# Substitutions in a minibinder against a DUF5026 protein

Target, a DUF5026 domain-containing protein from Lachnospiraceae: MLIIRNPTNVFDVNEVHRGTLIYAKHKTWSDPEMGFVVSVTGNKLIVQYPPRIGNVTNHFFVYADEVANGDWEIRYSNDLQVISKHPDGGE

Starting minibinder, 86 residues: MKFKGLSKKEEEKRIKLEAEFMRRIKKKYFEEYSEITINYYLKNEEKFPYKRGEKLTIELPEELRKKALKIAKKIEKDLKEFLKEQ

Predicted starting complex, target first:
């Protein structure tokens, strides 16, 4: 499971670490983004996605409580062969 | 319906293609490219306020920005070549 729930939502360091591939969409976005986790703290992922015209540093932040609240649709992979989905079962 | 039922199948194909390109980026560029910005950000976190769900461009000092730009141009070139292979 991508996060460990209760009493405080944090990311499971056995599932996600620096270098994990993330494919994610915040509920307010029109389109998903794919990037790499560049930093993991207990409650926050920092994800960097490829450069775009005009921007050489492109990031988004995923908070564990946002994931628990259902604000994100996420797929992730550590070996780039198996892509795990959160929430489990697709929906 | 906003989208035809075939969009899930096309999405899976796009995810697989994009993931393959990202695997190449990871092997070639990820450590150097990511370290330039993340090390600066972690030392200057309070300078970059954000809203939940936002995408953020971290403003780098000129020297670091030039280094990141060199790598970004290589990534862009590799993307063009990757797309030709497909």
């Amino acid at each position: 499971m991508l996060i460990i729930r209760n009493p405080t939502n944090v990311f499971d360091v056995n599932e996600v670490h620096r270098g994990t591939l993330i494919y994610a969409k915040h509920k307010t976005w029109s389109d998903p983004e794919m990037g790499f986790v560049v930093s993991v703290t207990g409650n926050k992922l920092i994800v960097q996605y490829p450069p775009r015209i005009g921007n050489v540093t492109n990031h988004f932040f995923v908070y564990a409580d946002e994931v628990a609240n259902g604000d994100w649709e996420i797929r992730y992979s550590n070996d780039l062969q198996v892509i795990s989905k959160h929430p489990d079962g697709g929906e | 319906m906003k989208f035809k039922g075939l969009s899930k199948k096309e999405e899976e194909k796009r995810i697989k293609l994009e993931a393959e390109f990202m695997r190449r980026i990871k092997k070639k560029y990820f450590e150097e490219y990511s370290e330039i910005t993340i090390n600066y950000y972690l030392k200057n976190e309070e300078k970059f306020p954000y809203k939940r769900g936002e995408k953020l461009t971290i403003e780098l000092p000129e020297e670091l920005r030039k280094k990141a730009l060199k790598i970004a141009k290589k990534i862009e070139k590799d993307l063009k070549e990757f797309l030709k292979e497909q």

The site spans strands and loops of the target. The binder's first helix lies across target strand residues including Met34, Phe36 and Val38. Its following loop runs past the target's Trp29, His59 and Phe61, and its second helix meets target loop residues Pro51 and Val56.

All structures and binding outcomes here are computed predictions of interface quality, and none has been tested by experiment. Each variant is made from the parent sequence, meaning the best design so far, and compared with it.

## 1. Positions 18, 52 and 56

What happens with arginine in place of Glu18, tyrosine in place of Arg52 and valine in place of Leu56?

Predicted binding stays about the same, so the parent sequence stands. In the binder's loop, Tyr52 trades salt bridges with target Asp65 and Glu66 for a hydrogen bond to target Asp71, perhaps an even exchange. Val56 keeps the backbone hydrogen bond to target His59, and Arg18 still touches target Met34.

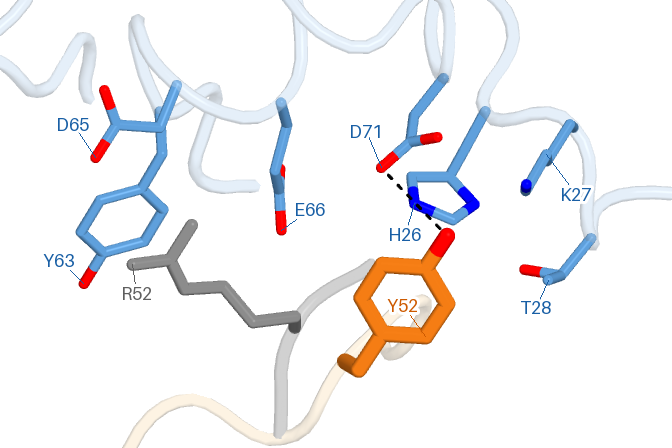
Tyrosine (orange) in place of Arg52 (gray), with target residues including His26, Asp65, Glu66 and Asp71 in blue. These views use one predicted model apiece and draw its polar contacts as dashes; some don't hold up in repeat predictions, and the text doesn't count them.

## 2. Positions 31, 41 and 54

How does the binder fare with tyrosine in place of Glu31, histidine in place of Tyr41 and tyrosine in place of Glu54?

This variant is predicted to weaken binding. Position 31 loses its salt bridge to target Arg18, while His41 gives up target Ile46 and hydrogen-bonds to target His59. Position 54 remains peripheral. No single substitution can be blamed.

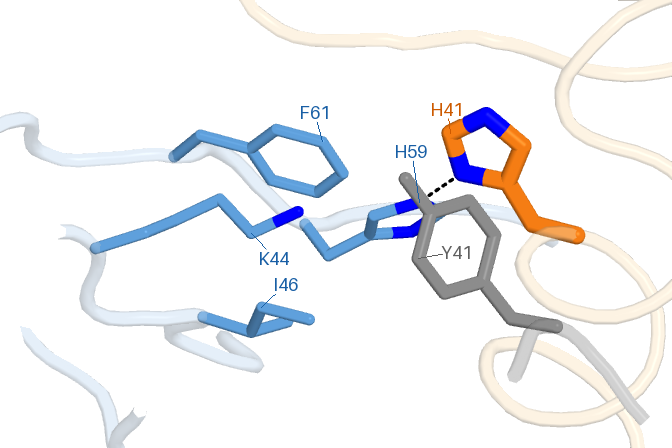
Histidine in place of Tyr41, near target Ile46, His59 and Phe61.

## 3. Position 33

What does leucine in place of Tyr33 do?

It is predicted to strengthen binding, and Leu33 joins the parent sequence. This first-helix position keeps its contact with target Pro51 but loses target Gln48 and a hydrogen bond to the target's Val56 backbone. The binder's Phe30 exchanges several partners for target Gln48 and Tyr49, suggesting that the smaller leucine lets the helix settle differently.

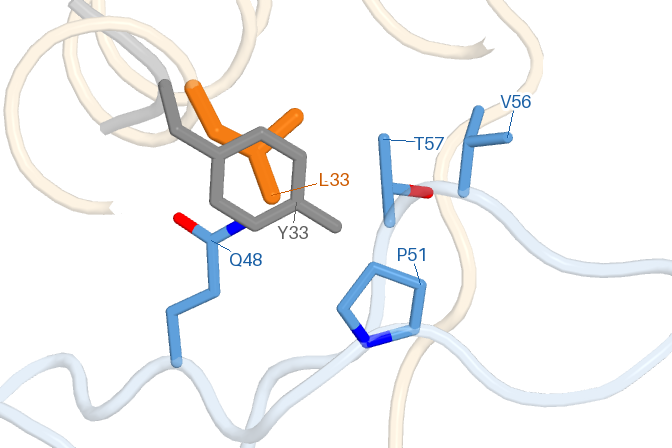
Leucine in place of Tyr33, beside target Gln48, Pro51 and Val56.

## 4. Position 37

One helical turn along, what follows from isoleucine in place of Thr37?

Binding is predicted to weaken. Threonine hydrogen-bonds to target Gln48, whereas isoleucine, lacking a hydroxyl, only rests against target Thr57 and His59. The lost polar interaction probably outweighs the added nonpolar contact.

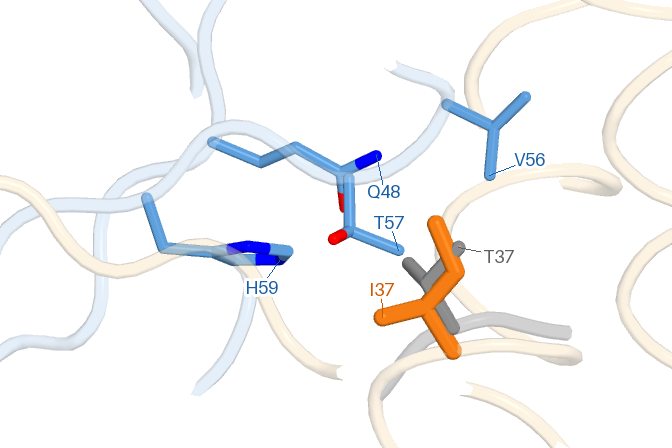
Isoleucine in place of Thr37, with target Gln48, Thr57 and His59.

## 5. Position 34

What is the effect of tyrosine in place of Ser34?

The substitution is predicted to weaken binding. Both residues touch target Val38, but serine's hydrogen bond to target Arg18 becomes a simple contact. That may be the cost, although the binder's Glu31 gains a salt bridge to the same arginine.

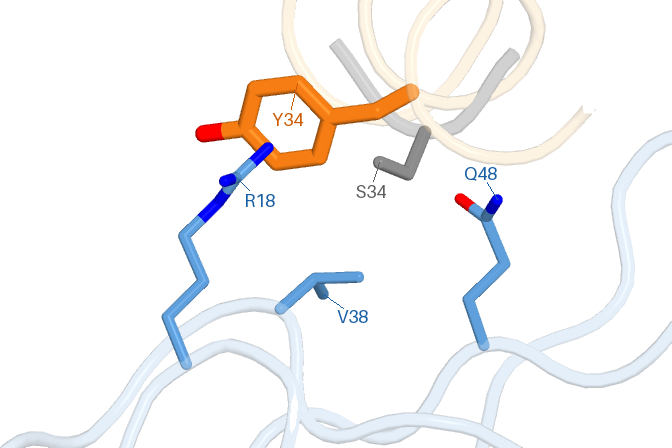
Tyrosine in place of Ser34, near target Arg18, Val38 and Gln48.

## 6. Positions 18, 34 and 65

What comes of combining glycine in place of Glu18, tyrosine in place of Ser34 and glutamate in place of Arg65?

Together they are predicted to strengthen binding, and all three enter the parent sequence. Gly18 largely releases target Met34, Tyr34 touches target Val38 without serine's bond to target Arg18, and position 65 still only grazes target Val56. The binder repositions: its Glu11 takes over from Glu12 in the salt bridge with target Arg75, and its Glu12 and Ile15 reach target Ile83. Since Tyr34 alone was unfavorable, the gain presumably needs at least one of the other substitutions.

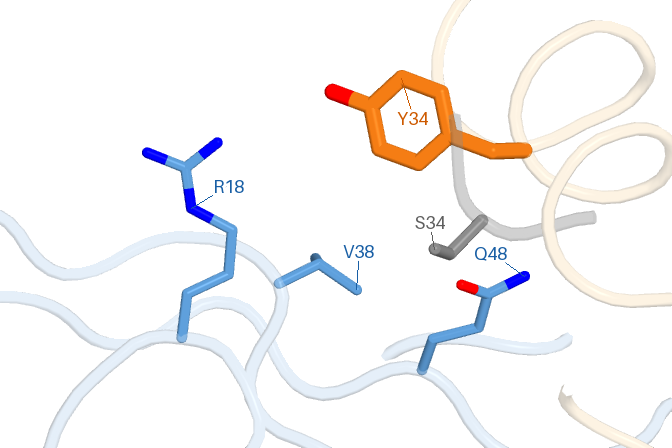
Tyrosine in place of Ser34 in the triple variant, with target Arg18, Val38 and Gln48.

## 7. Position 60

How does arginine in place of Leu60, in the binder's loop, affect the interface?

It is predicted to weaken binding. Leucine hardly reaches target Val56, and arginine hydrogen-bonds to that residue's backbone. However, the binder's Ile58 loses its backbone hydrogen bond to target Thr57, so the new bond may come at the expense of the loop's alignment.

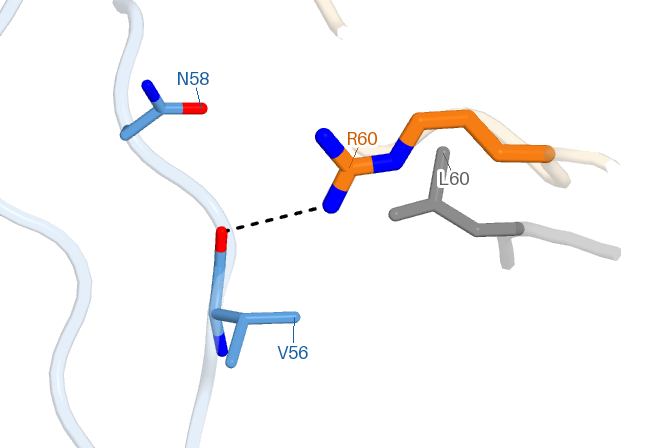
Arginine in place of Leu60, beside target Val56 and Asn58.

## 8. Position 72

What happens on the second helix with tyrosine in place of Ala72?

Binding is predicted to weaken greatly. Alanine nestles against target Pro51, Arg52 and Ile53. Tyrosine keeps only the proline and reaches target Val56 and Thr57, while the binder moves and loses its distant contacts with target Ile83. The ring seems too large for the parent's arrangement.

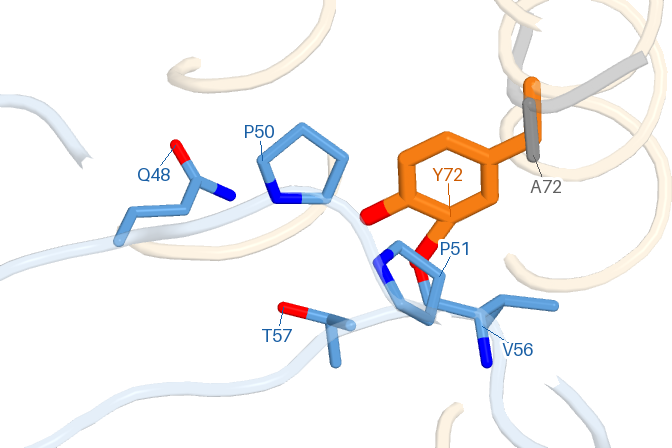
Tyrosine in place of Ala72, with the old binder overlaid on the new pose, near target Pro51, Val56 and Thr57.

## 9. Positions 12, 30 and 37

What results from tyrosine in place of Glu12, methionine in place of Phe30 and isoleucine in place of Thr37?

The combination is predicted to weaken binding. Tyr12 adds a hydrogen bond to the target's Gln81 backbone, and Met30 retains phenylalanine's partners. Ile37 again removes a hydrogen bond, now to target Asn58. Variant 4 makes it a suspect, though the other substitutions may contribute.

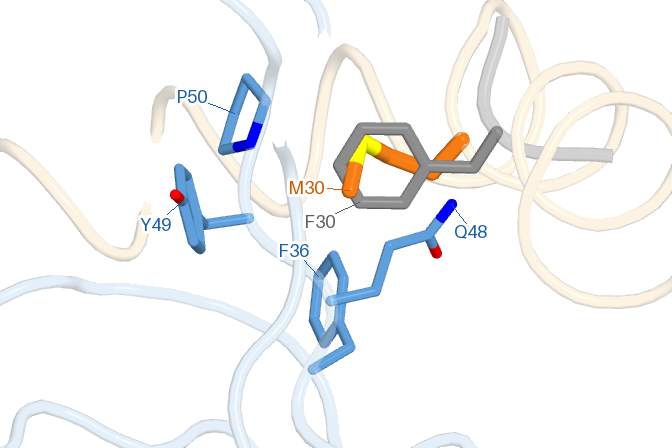
Methionine in place of Phe30, with target Gln48, Tyr49 and Pro50.

## 10. Position 12

What does glutamine in place of Glu12 change?

Predicted binding is essentially unchanged, and Glu12 stays. Contact with target Ile83 fades, but this glutamate no longer forms a salt bridge, which may explain why its charge is dispensable.

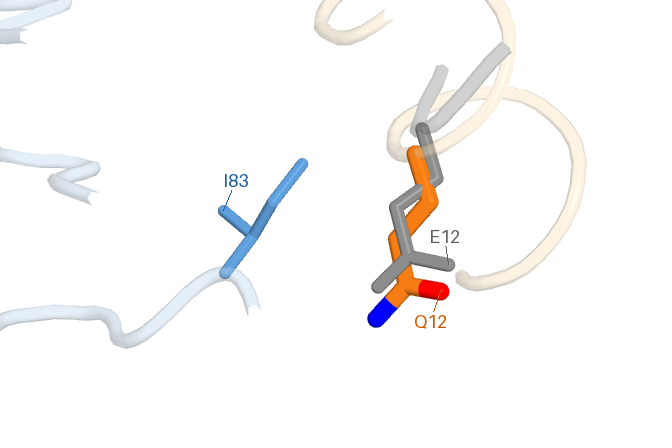
Glutamine in place of Glu12, near target Ile83.

## 11. Position 33

How does phenylalanine in place of Leu33 fare?

It is predicted to weaken binding sharply. Either residue touches target Pro51, but the binder is displaced, losing target Ile83 and returning the salt bridge with target Arg75 to its Glu12. Together with variant 3, this suggests that an aromatic ring fits here less well than leucine.

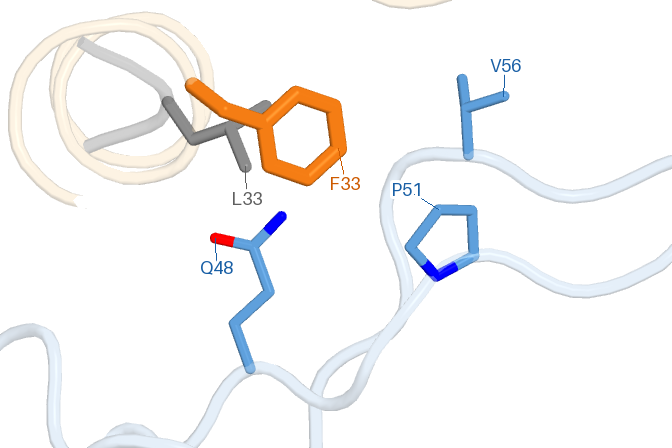
Phenylalanine in place of Leu33, with the old binder overlaid on the new pose, near target Gln48, Pro51 and Val56.

## 12. Position 30

What follows from valine in place of Phe30?

This variant is predicted to weaken binding by a wide margin. The backbone hydrogen bond to target Gln48 survives, but side-chain contacts with target Gln48, Tyr49 and Pro50 give way to contact with target Phe36. Valine is probably too short to cover the same surface.

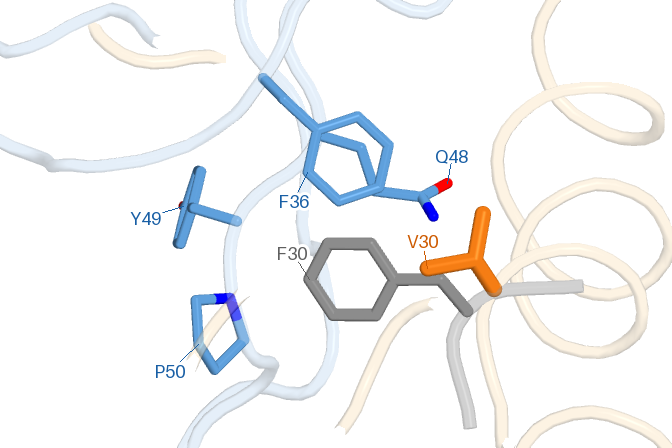
Valine in place of Phe30, among target Phe36, Gln48, Tyr49 and Pro50.

## 13. Position 52

What is the effect of lysine in place of the binder's Arg52?

Predicted binding holds steady, and the parent sequence is kept. Both side chains lie against target Tyr63 and Glu66, so either long, positive residue appears to serve.

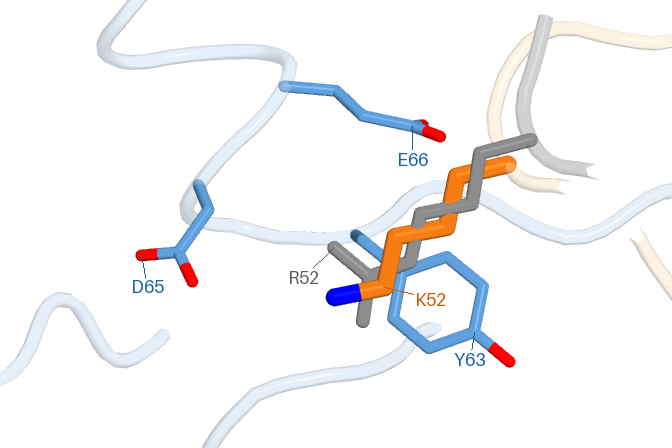
Lysine in place of Arg52, beside target Tyr63, Asp65 and Glu66.

## 14. Position 55

Nearby in the loop, what about arginine in place of Lys55?

The substitution is predicted to weaken binding greatly. Arginine retains the contact with target Trp29 and the salt bridge with target Glu33, and adds a hydrogen bond to the target's Asp31 backbone. These contacts do not explain the loss.

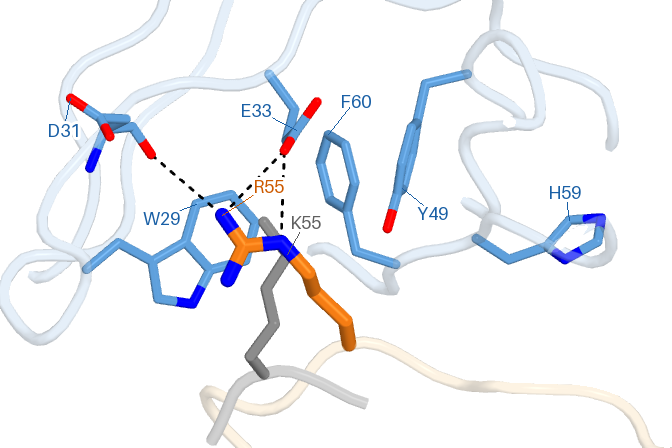
Arginine in place of Lys55, with target Trp29, Asp31 and Glu33.

## 15. Position 73

What does valine in place of Lys73 do?

It leaves predicted binding about level and is not carried forward. Both residues touch target Ile53 from the second helix, so lysine's hydrocarbon stem may already supply what valine offers.

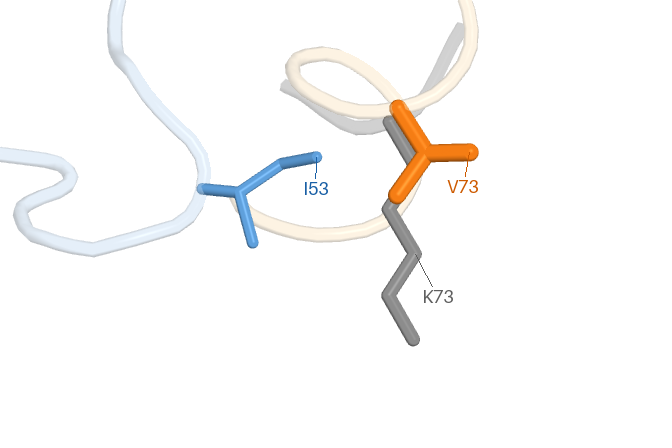
Valine in place of Lys73, next to target Ile53.

## 16. Positions 1, 30 and 58

What happens with histidine in place of Met1, tyrosine in place of Phe30 and histidine in place of Ile58?

Binding is predicted to weaken. His1 keeps target Lys25 but loses the target's Tyr23, Ala24 and Glu73. Tyr30 loses target Pro50, and His58 withdraws from target Thr57 and His59, giving up a backbone hydrogen bond. Any of these losses could matter.

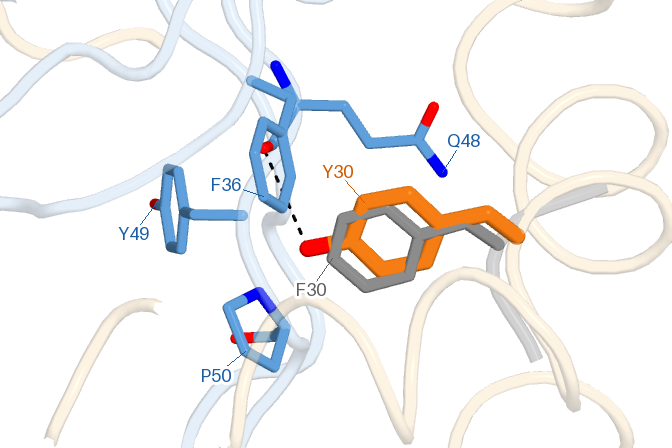
Tyrosine in place of Phe30, near target Gln48, Tyr49 and Pro50.

## What this target wants

The best design overall is variant 6, which carries Gly18, Leu33, Tyr34 and Glu65. It is predicted to bind far more strongly than the starting design, and its interface is modelled with confidence.

Final sequence: MKFKGLSKKEEEKRIKLGAEFMRRIKKKYFEELYEITINYYLKNEEKFPYKRGEKLTIELPEELEKKALKIAKKIEKDLKEFLKEQ

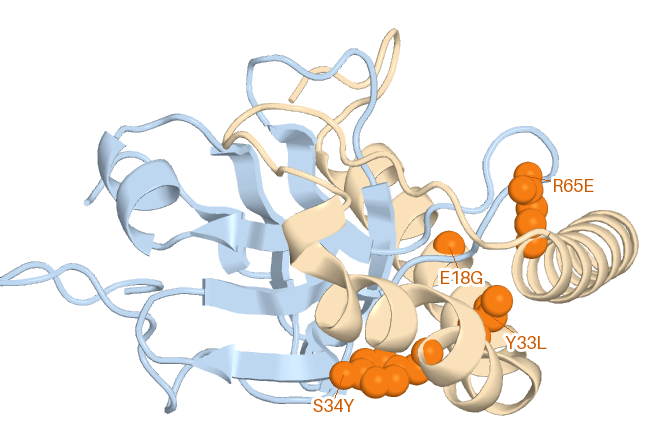
The final complex, with the target pale blue, the binder pale orange and side chains that differ from the start as orange spheres.

On the binder's first helix, the predictions favor phenylalanine at 30 to cover target Gln48 to Pro50, leucine at 33 against target Pro51, and a hydrogen-bonding threonine at 37. Its Glu11 pairs with target Arg75, and its Ile15 and Met22 supply nonpolar contact, though none of these three was varied. Tyr34 is favored only as part of the combination with Gly18 and Glu65.

In the binder's loop, they favor lysine at 55, facing target Trp29 and Glu33, and an intact backbone hydrogen bond from Ile58 to target Thr57. On the second helix, a small alanine at 72 suits the target's Pro51 loop. Binder positions 12, 52 and 73 tolerate the single substitutions tried.

The predictions argue against aromatic rings at 33 or 72, valine at 30, isoleucine at 37, and arginine at 55 or 60. At this site, a new hydrogen bond is not enough by itself to strengthen predicted binding.